Client: The target is an SRPBCC family protein from Devosiaceae: MPTLTITEHFEAPPALAFEALSDFPNAADIVTGIQKVEMLTDGPVGVGTRFRETRIMFGREASETMEVTAFDPPAGITLEAESHGTHYRSIYALSALDGGTSVAMTFEATPKTFMARLLSVVFSGMIKSMAKMMHTDLREAAQYAKQRAREQLQQAGGEG

The starting design is an 82-residue minibinder: SRAVALLRRVRRILRHYGPSGMVVYAVARFAEEKVAIDARARAFLRRLIRRWMREEVSNEEFHRRVSRVVERELRRAEREAA

Structure prediction before any mutation:
Amino acid sequence: MPTLTITEHFEAPPALAFEALSDFPNAADIVTGIQKVEMLTDGPVGVGTRFRETRIMFGREASETMEVTAFDPPAGITLEAESHGTHYRSIYALSALDGGTSVAMTFEATPKTFMARLLSVVFSGMIKSMAKMMHTDLREAAQYAKQRAREQLQQAGGEG
Amino acid sequence: SRAVALLRRVRRILRHYGPSGMVVYAVARFAEEKVAIDARARAFLRRLIRRWMREEVSNEEFHRRVSRVVERELRRAEREAA
Repeated sequence: MPTLTITEHFEAPPALAFEALSDFPNAADIVTGIQKVEMLTDGPVGVGTRFRETRIMFGREASETMEVTAFDPPAGITLEAESHGTHYRSIYALSALDGGTSVAMTFEATPKTFMARLLSVVFSGMIKSMAKMMHTDLREAAQYAKQRAREQLQQAGGEG
Repeated sequence: SRAVALLRRVRRILRHYGPSGMVVYAVARFAEEKVAIDARARAFLRRLIRRWMREEVSNEEFHRRVSRVVERELRRAEREAA
């Protein structure tokens, strides 16, 4: 399965964009495609954080256990998972751009077994559907970050 | 034949992964979209996918019915290639 990269502009500073993407305990309230997130580790989000994310995939619930393997606020997050003999990696890269934040999400899938390689051919025809789902998620995170940025401006204006 | 090769491949996937709903869905979609199967089999798979998405069919029943279609279409394709 090839590498897939999606880019979205967030109308928010990098810190708020990063917050929207790393707020795993509240992800189901931010992203409509996420039904539930169950944190499997205690404490602040960082390297080693694990959670189970449940999504609606093609009309049915599907769950995946995710682990944070890189956590570099406000610039980057890496999530990793494994399923059916395939290793999955999602890399978020954030950079300040034009008064907001450019967010690139890269999804990598590496089959580790012969059967997983056969399976990857079957799934390759679904790449466009996956890209659309990722774009929808990222746009919703962008709206959340935008709302948080507006709230901070209102608070700052009210204080002045 | 190409159909025989593709059907053997998806049969192996179905046998290996069992009734994993997402795997069965991907196989069913691949078979009805990319494999030269009988038009009635294609229509049946399309209806079955919709029923599974609406939760009218369990993962186990979905796996069983898709596997049966793949086996029947494979036998048909093997006879035509002989």

Where do they meet?

Consultant: The target offers a hydrophobic helical patch (M115, L118, L119, V121, V122, F123, M126), a loop residue, H84, and a strand-and-loop stretch around F58 and R60. Binder helices 1 and 2 cover the patch, while later residues gather at target R60. Every complex here is a computed model, and every outcome is a prediction drawn from it, not a measurement.

Client: The first round swaps S to D at position 20 and A to H at position 26. In the binder, loop residue S20 hydrogen-bonds to target H84, and A26 on helix 2 touches target F123. What happens?

Consultant: The pair scores above the start and becomes the baseline. D20 keeps the bond and also rests against target H84, while H26 reaches target F58, F123 and M126. The extra contact may help, but neither swap can be credited alone.

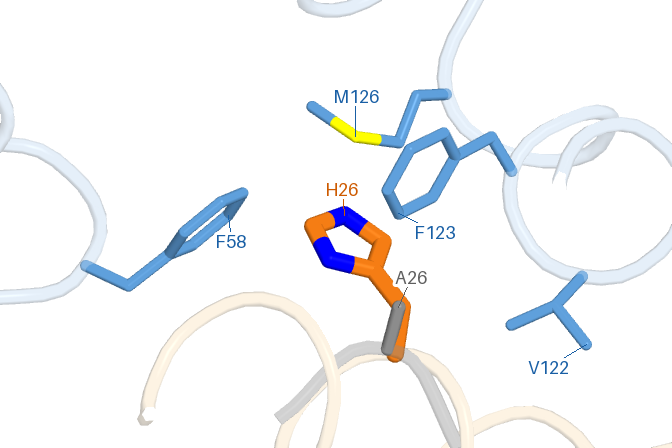
A to H at position 26, with the old side chain gray, the new one orange, and target F58, V122, F123 and M126 blue. The close-ups each come from a single predicted structure, whose polar contacts are dashed; the description keeps to bonds found in a majority of the models.

Client: What about I to V at position 13 with Y to F at position 17, both on helix 1? I13 touches target L118 and L119. Y17 lies against target H84, M115 and L119, hydrogen-bonding to the H84 backbone.

Consultant: That scores below the baseline. Both residues keep their packing partners, but F17 has no hydroxyl for the hydrogen bond. That loss, or valine's smaller bulk, could be responsible.

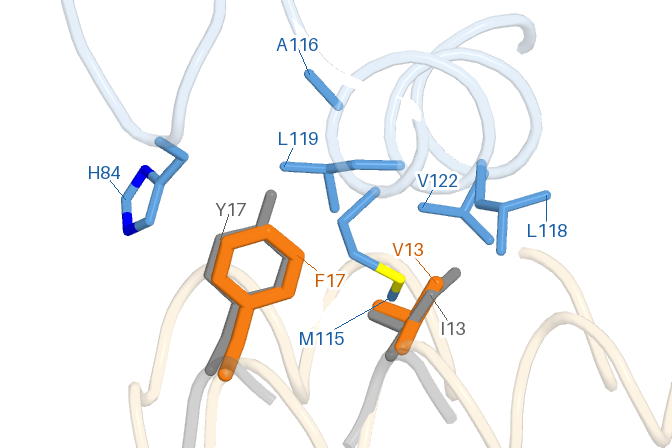
Y to F at position 17 and I to V at position 13, near target H84, M115, L118 and L119.

Client: Take F to M at position 30 and W to D at position 52. F30 on helix 2 touches target V121 and V122; W52 on helix 3 leans on target R60 and bonds to it through its own backbone.

Consultant: The variant scores below the baseline. M30 retains only target V122. D52 forms a salt bridge with target R60, but binder V23, M53 and E55 lose contacts. The charge pair apparently cannot offset the lost packing.

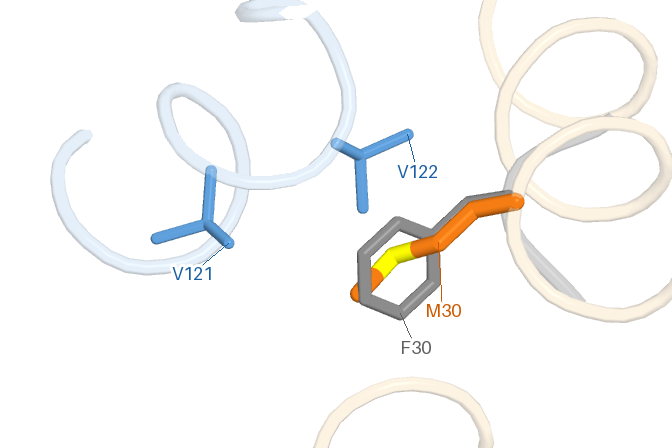
F to M at position 30, beside target V121 and V122.

Client: And Y to Q at position 17 with M to F at position 22? Y17 bridges target H84 and the patch, while M22 on helix 2 touches target M57 and R60.

Consultant: Together they score far below the baseline. F22 spreads across target M57, F58, R60, E61 and A62, but Q17 loses target H84 altogether. Losing tyrosine is a plausible cause, though F22's wider reach need not be favorable.

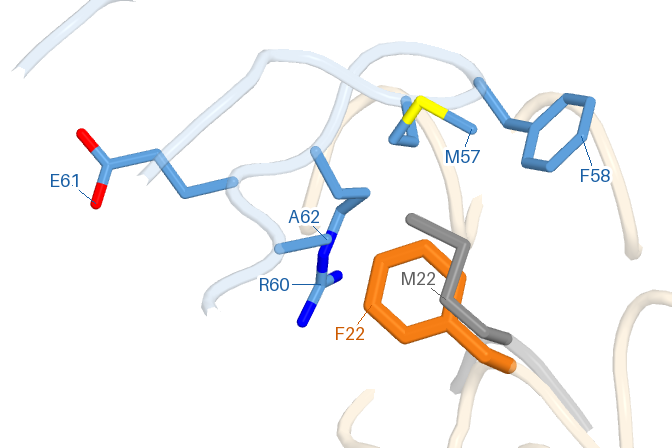
M to F at position 22, among target M57, F58, R60, E61 and A62.

Client: Suppose we swap Y to V at position 17 and H to M at position 26, replacing the rings that touch target H84 and target F58, F123 and M126, respectively?

Consultant: This round scores far below the baseline. V17 has no stable target contact, M26 only grazes its neighbors, and binder N59 loses its bond to target R60. Valine is probably too short to span tyrosine's site.

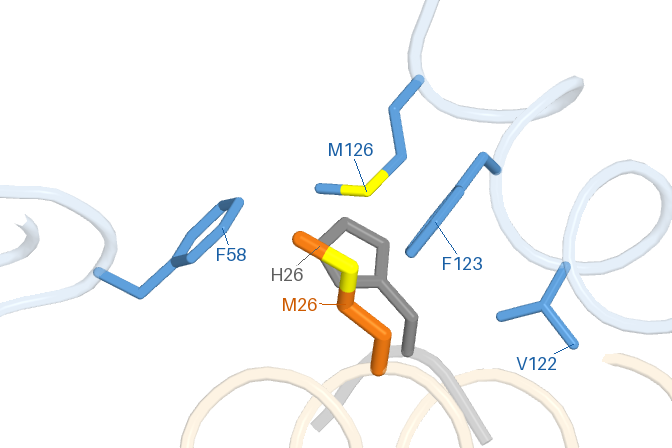
H to M at position 26, facing target F58, V122, F123 and M126.

Client: How about I to W at position 13, where isoleucine meets target L118 and L119, plus W to D at position 52, where tryptophan meets target R60?

Consultant: It scores far below the baseline. The binder cannot be placed reliably, so contacts offer no explanation. Tryptophan may be too bulky against the leucines, but D52 could also contribute.

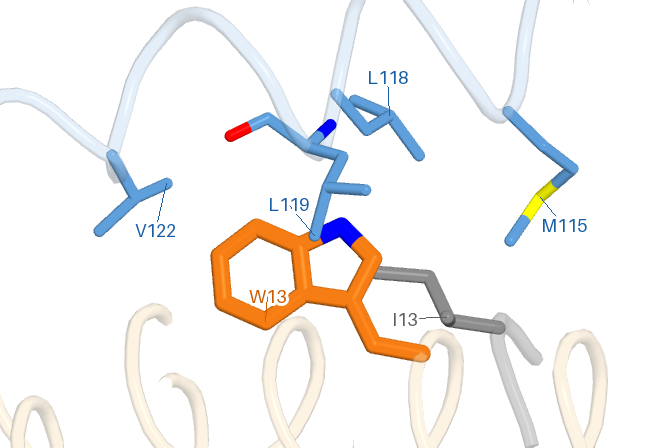
I to W at position 13, near target M115, L118, L119 and V122.

Client: On helix 3, W52 touches target R60 and M53 touches target F58. What comes of W to Q at position 52 and M to V at position 53?

Consultant: The result scores below the baseline. Q52 merely brushes target F58 and R60, and V53 skims target F58 and G59. Binder M22 and E55 also come off target R60. This stretch seems to suit larger nonpolar surfaces.

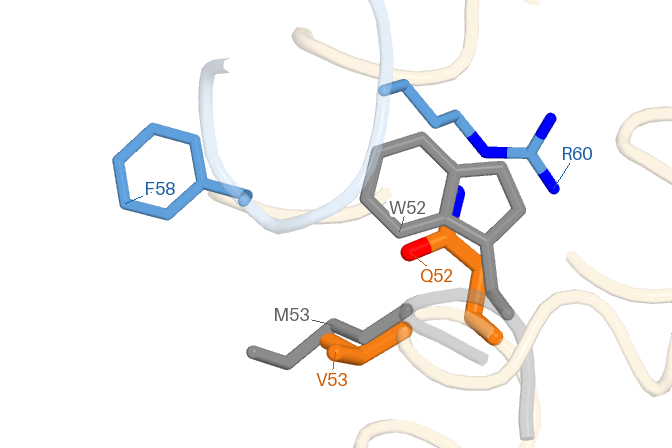
W to Q at position 52 and M to V at position 53, beside target F58 and R60.

Client: Helix 2 now gets V to M at position 23 and H to V at position 26. V23 touches target H84 and L119; H26 touches target F58, F123 and M126.

Consultant: That combination scores far below the baseline. M23 keeps the same partners, V26 touches target V122 and F123, and binder M22 loses target R60. A longer residue at 23 or a branched one at 26 may disturb how the helix sits.

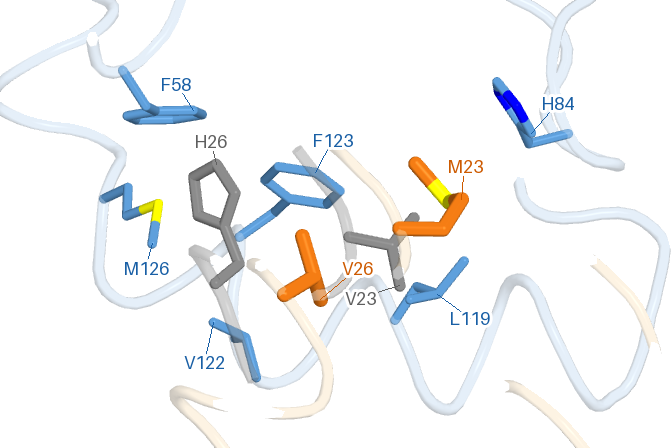
H to V at position 26 and V to M at position 23, near target F58, H84, L119, V122, F123 and M126.

Client: What of Y to E at position 17 and Y to R at position 25? Y17 contacts target H84, M115 and L119, and Y25 on helix 2 rests on target F58.

Consultant: They score far below the baseline, with no dependable binding arrangement to inspect. Charged groups are probably poor substitutes for rings against these largely oily surfaces.

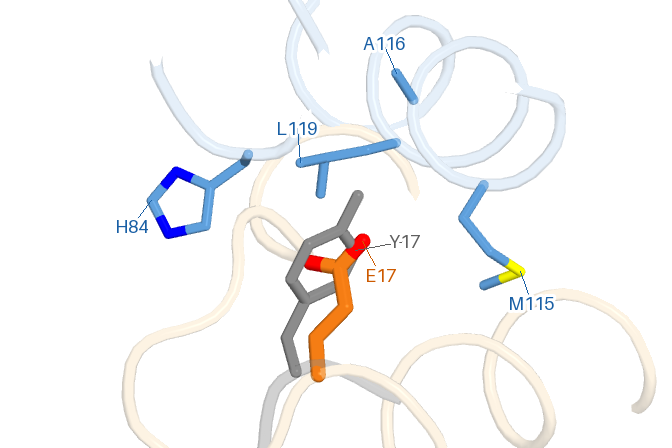
Y to E at position 17, overlaid on the baseline's pose beside target H84, M115, A116 and L119.

Client: Consider R to A at position 12 and E to G at position 55. R12 on helix 1 touches target F114 and M115; loop residue E55 touches target R60.

Consultant: This scores above the baseline, and both swaps carry forward. A12 and G55 hardly reach target M115 and R60, respectively, but binder V57 gains a backbone hydrogen bond to target R60. Glycine may let the loop settle, although removing arginine could matter too.

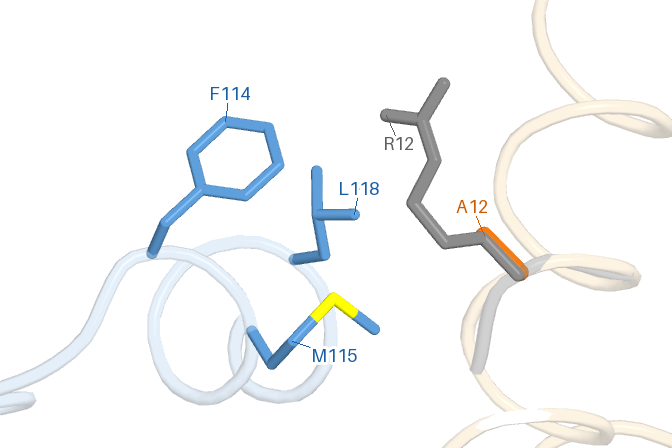
R to A at position 12, near target F114, M115 and L118.

Client: From there, what about H to E at position 16 and W to Y at position 52? H16 on helix 1 touches target M115, and W52 still holds target R60.

Consultant: The pair scores far below the new baseline. Both keep their contacts, and Y52 adds target F58, but binder M22 loses target R60 and binder H26 loses target F58. Charge beside methionine may hurt, though the contacts do not fully explain so large a drop.

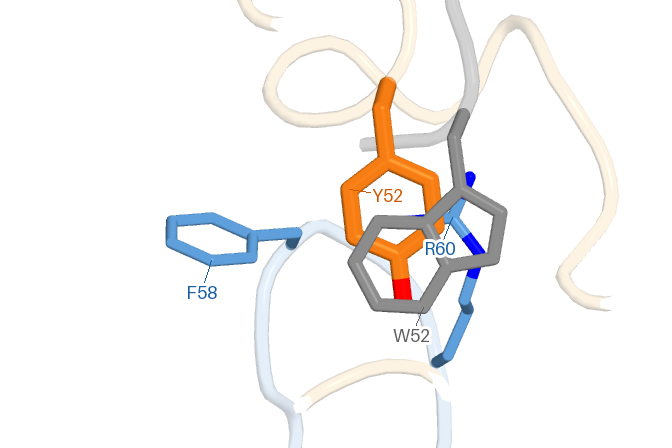
W to Y at position 52, beside target F58 and R60.

Client: And F to L at position 30 with N to Y at position 59? F30 covers target V121 and V122; binder N59 on helix 4 hydrogen-bonds to target R60.

Consultant: Those score far below the baseline. L30 shifts to target F123, and Y59 lies against target R60 without the bond. Several other contacts rearrange, suggesting a less favorable fit.

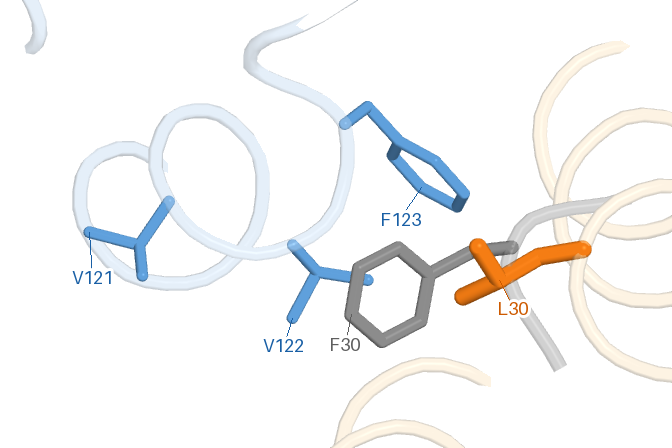
F to L at position 30, with target V121, V122 and F123.

Client: In the binder's loops, D20 bonds to target H84, and V57's backbone bonds to target R60. How do D to N at position 20 and V to E at position 57 fare?

Consultant: They score below the baseline. Both bonds survive, though binder V23 loses target H84. The altered charges may matter, but the contacts say little.

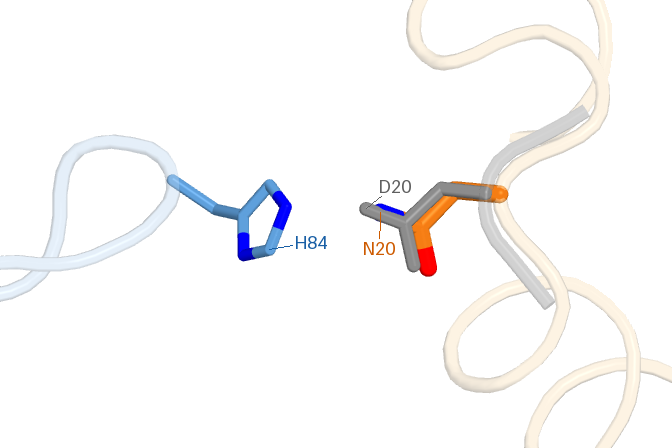
D to N at position 20, beside target H84.

Client: What about H to N at position 16 and D to E at position 20, where the current residues meet target M115 and H84, respectively?

Consultant: This round also scores below the baseline. Both contacts persist, and binder I13 adds target V122, so the cause is unclear. Histidine's ring or aspartate's shorter reach may fit better.

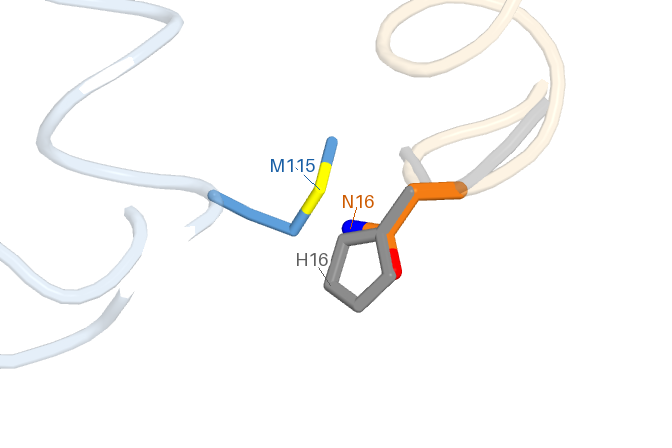
H to N at position 16, against target M115.

Client: Take R to M at position 9 and H to A at position 26. R9 on helix 1 touches target L118; H26 touches target F58, F123 and M126.

Consultant: The variant scores far above the baseline and replaces it. M9 covers target L118 and V121, while A26 keeps target F123 and M126. Binder I13 gains target V122 and Y25 gains target M126, though F30 loses target V121. Methionine plausibly suits the oily patch better than arginine, and alanine may let its neighbors close in, but their effects are not separated.

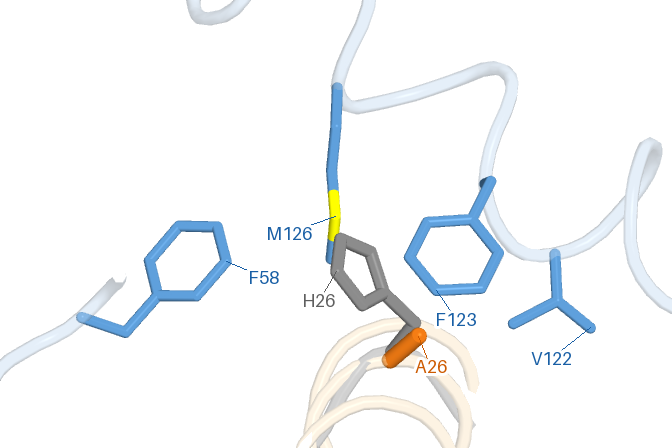
H to A at position 26, facing target F58, V122, F123 and M126.

Client: Which design is best overall?

Consultant: That one, which scores far above the start with a confidently predicted interface. It carries M9, A12, D20 and G55, with position 26 back at alanine: SRAVALLRMVRAILRHYGPDGMVVYAVARFAEEKVAIDARARAFLRRLIRRWMRGEVSNEEFHRRVSRVVERELRRAEREAA

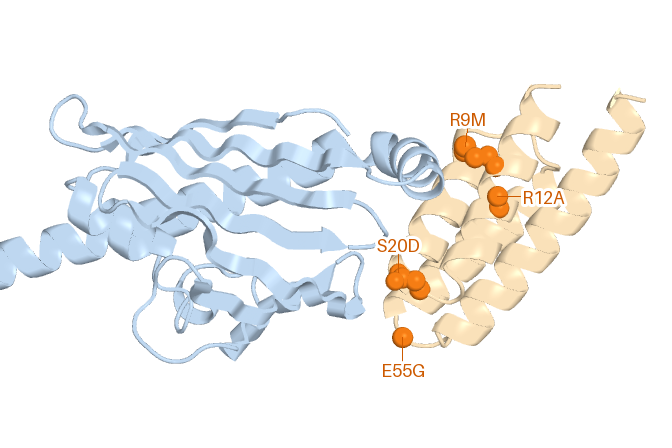
The whole final complex, with the target pale blue, the binder pale orange, and side chains differing from the start as orange spheres.

Client: So what does this target want from a binder?

Consultant: The predictions favor nonpolar cover for its helical patch, supplied by binder M9, I13, V23, a small A26 and aromatic F30, with H16 alongside. At target H84, they favor the ring and hydroxyl of binder Y17 and a short, acidic D20. Around target F58 and R60, they favor packing from binder M22, Y25, W52 and M53, plus hydrogen bonds from binder N59 and the backbones of W52 and V57. Binder positions 12 and 55 can be small.

Because the swaps come in pairs, these preferences are inferences. With that caution, the predictions argue against replacing binder Y17, F30 or W52, enlarging I13 or V23, or putting charge against the hydrophobic patch.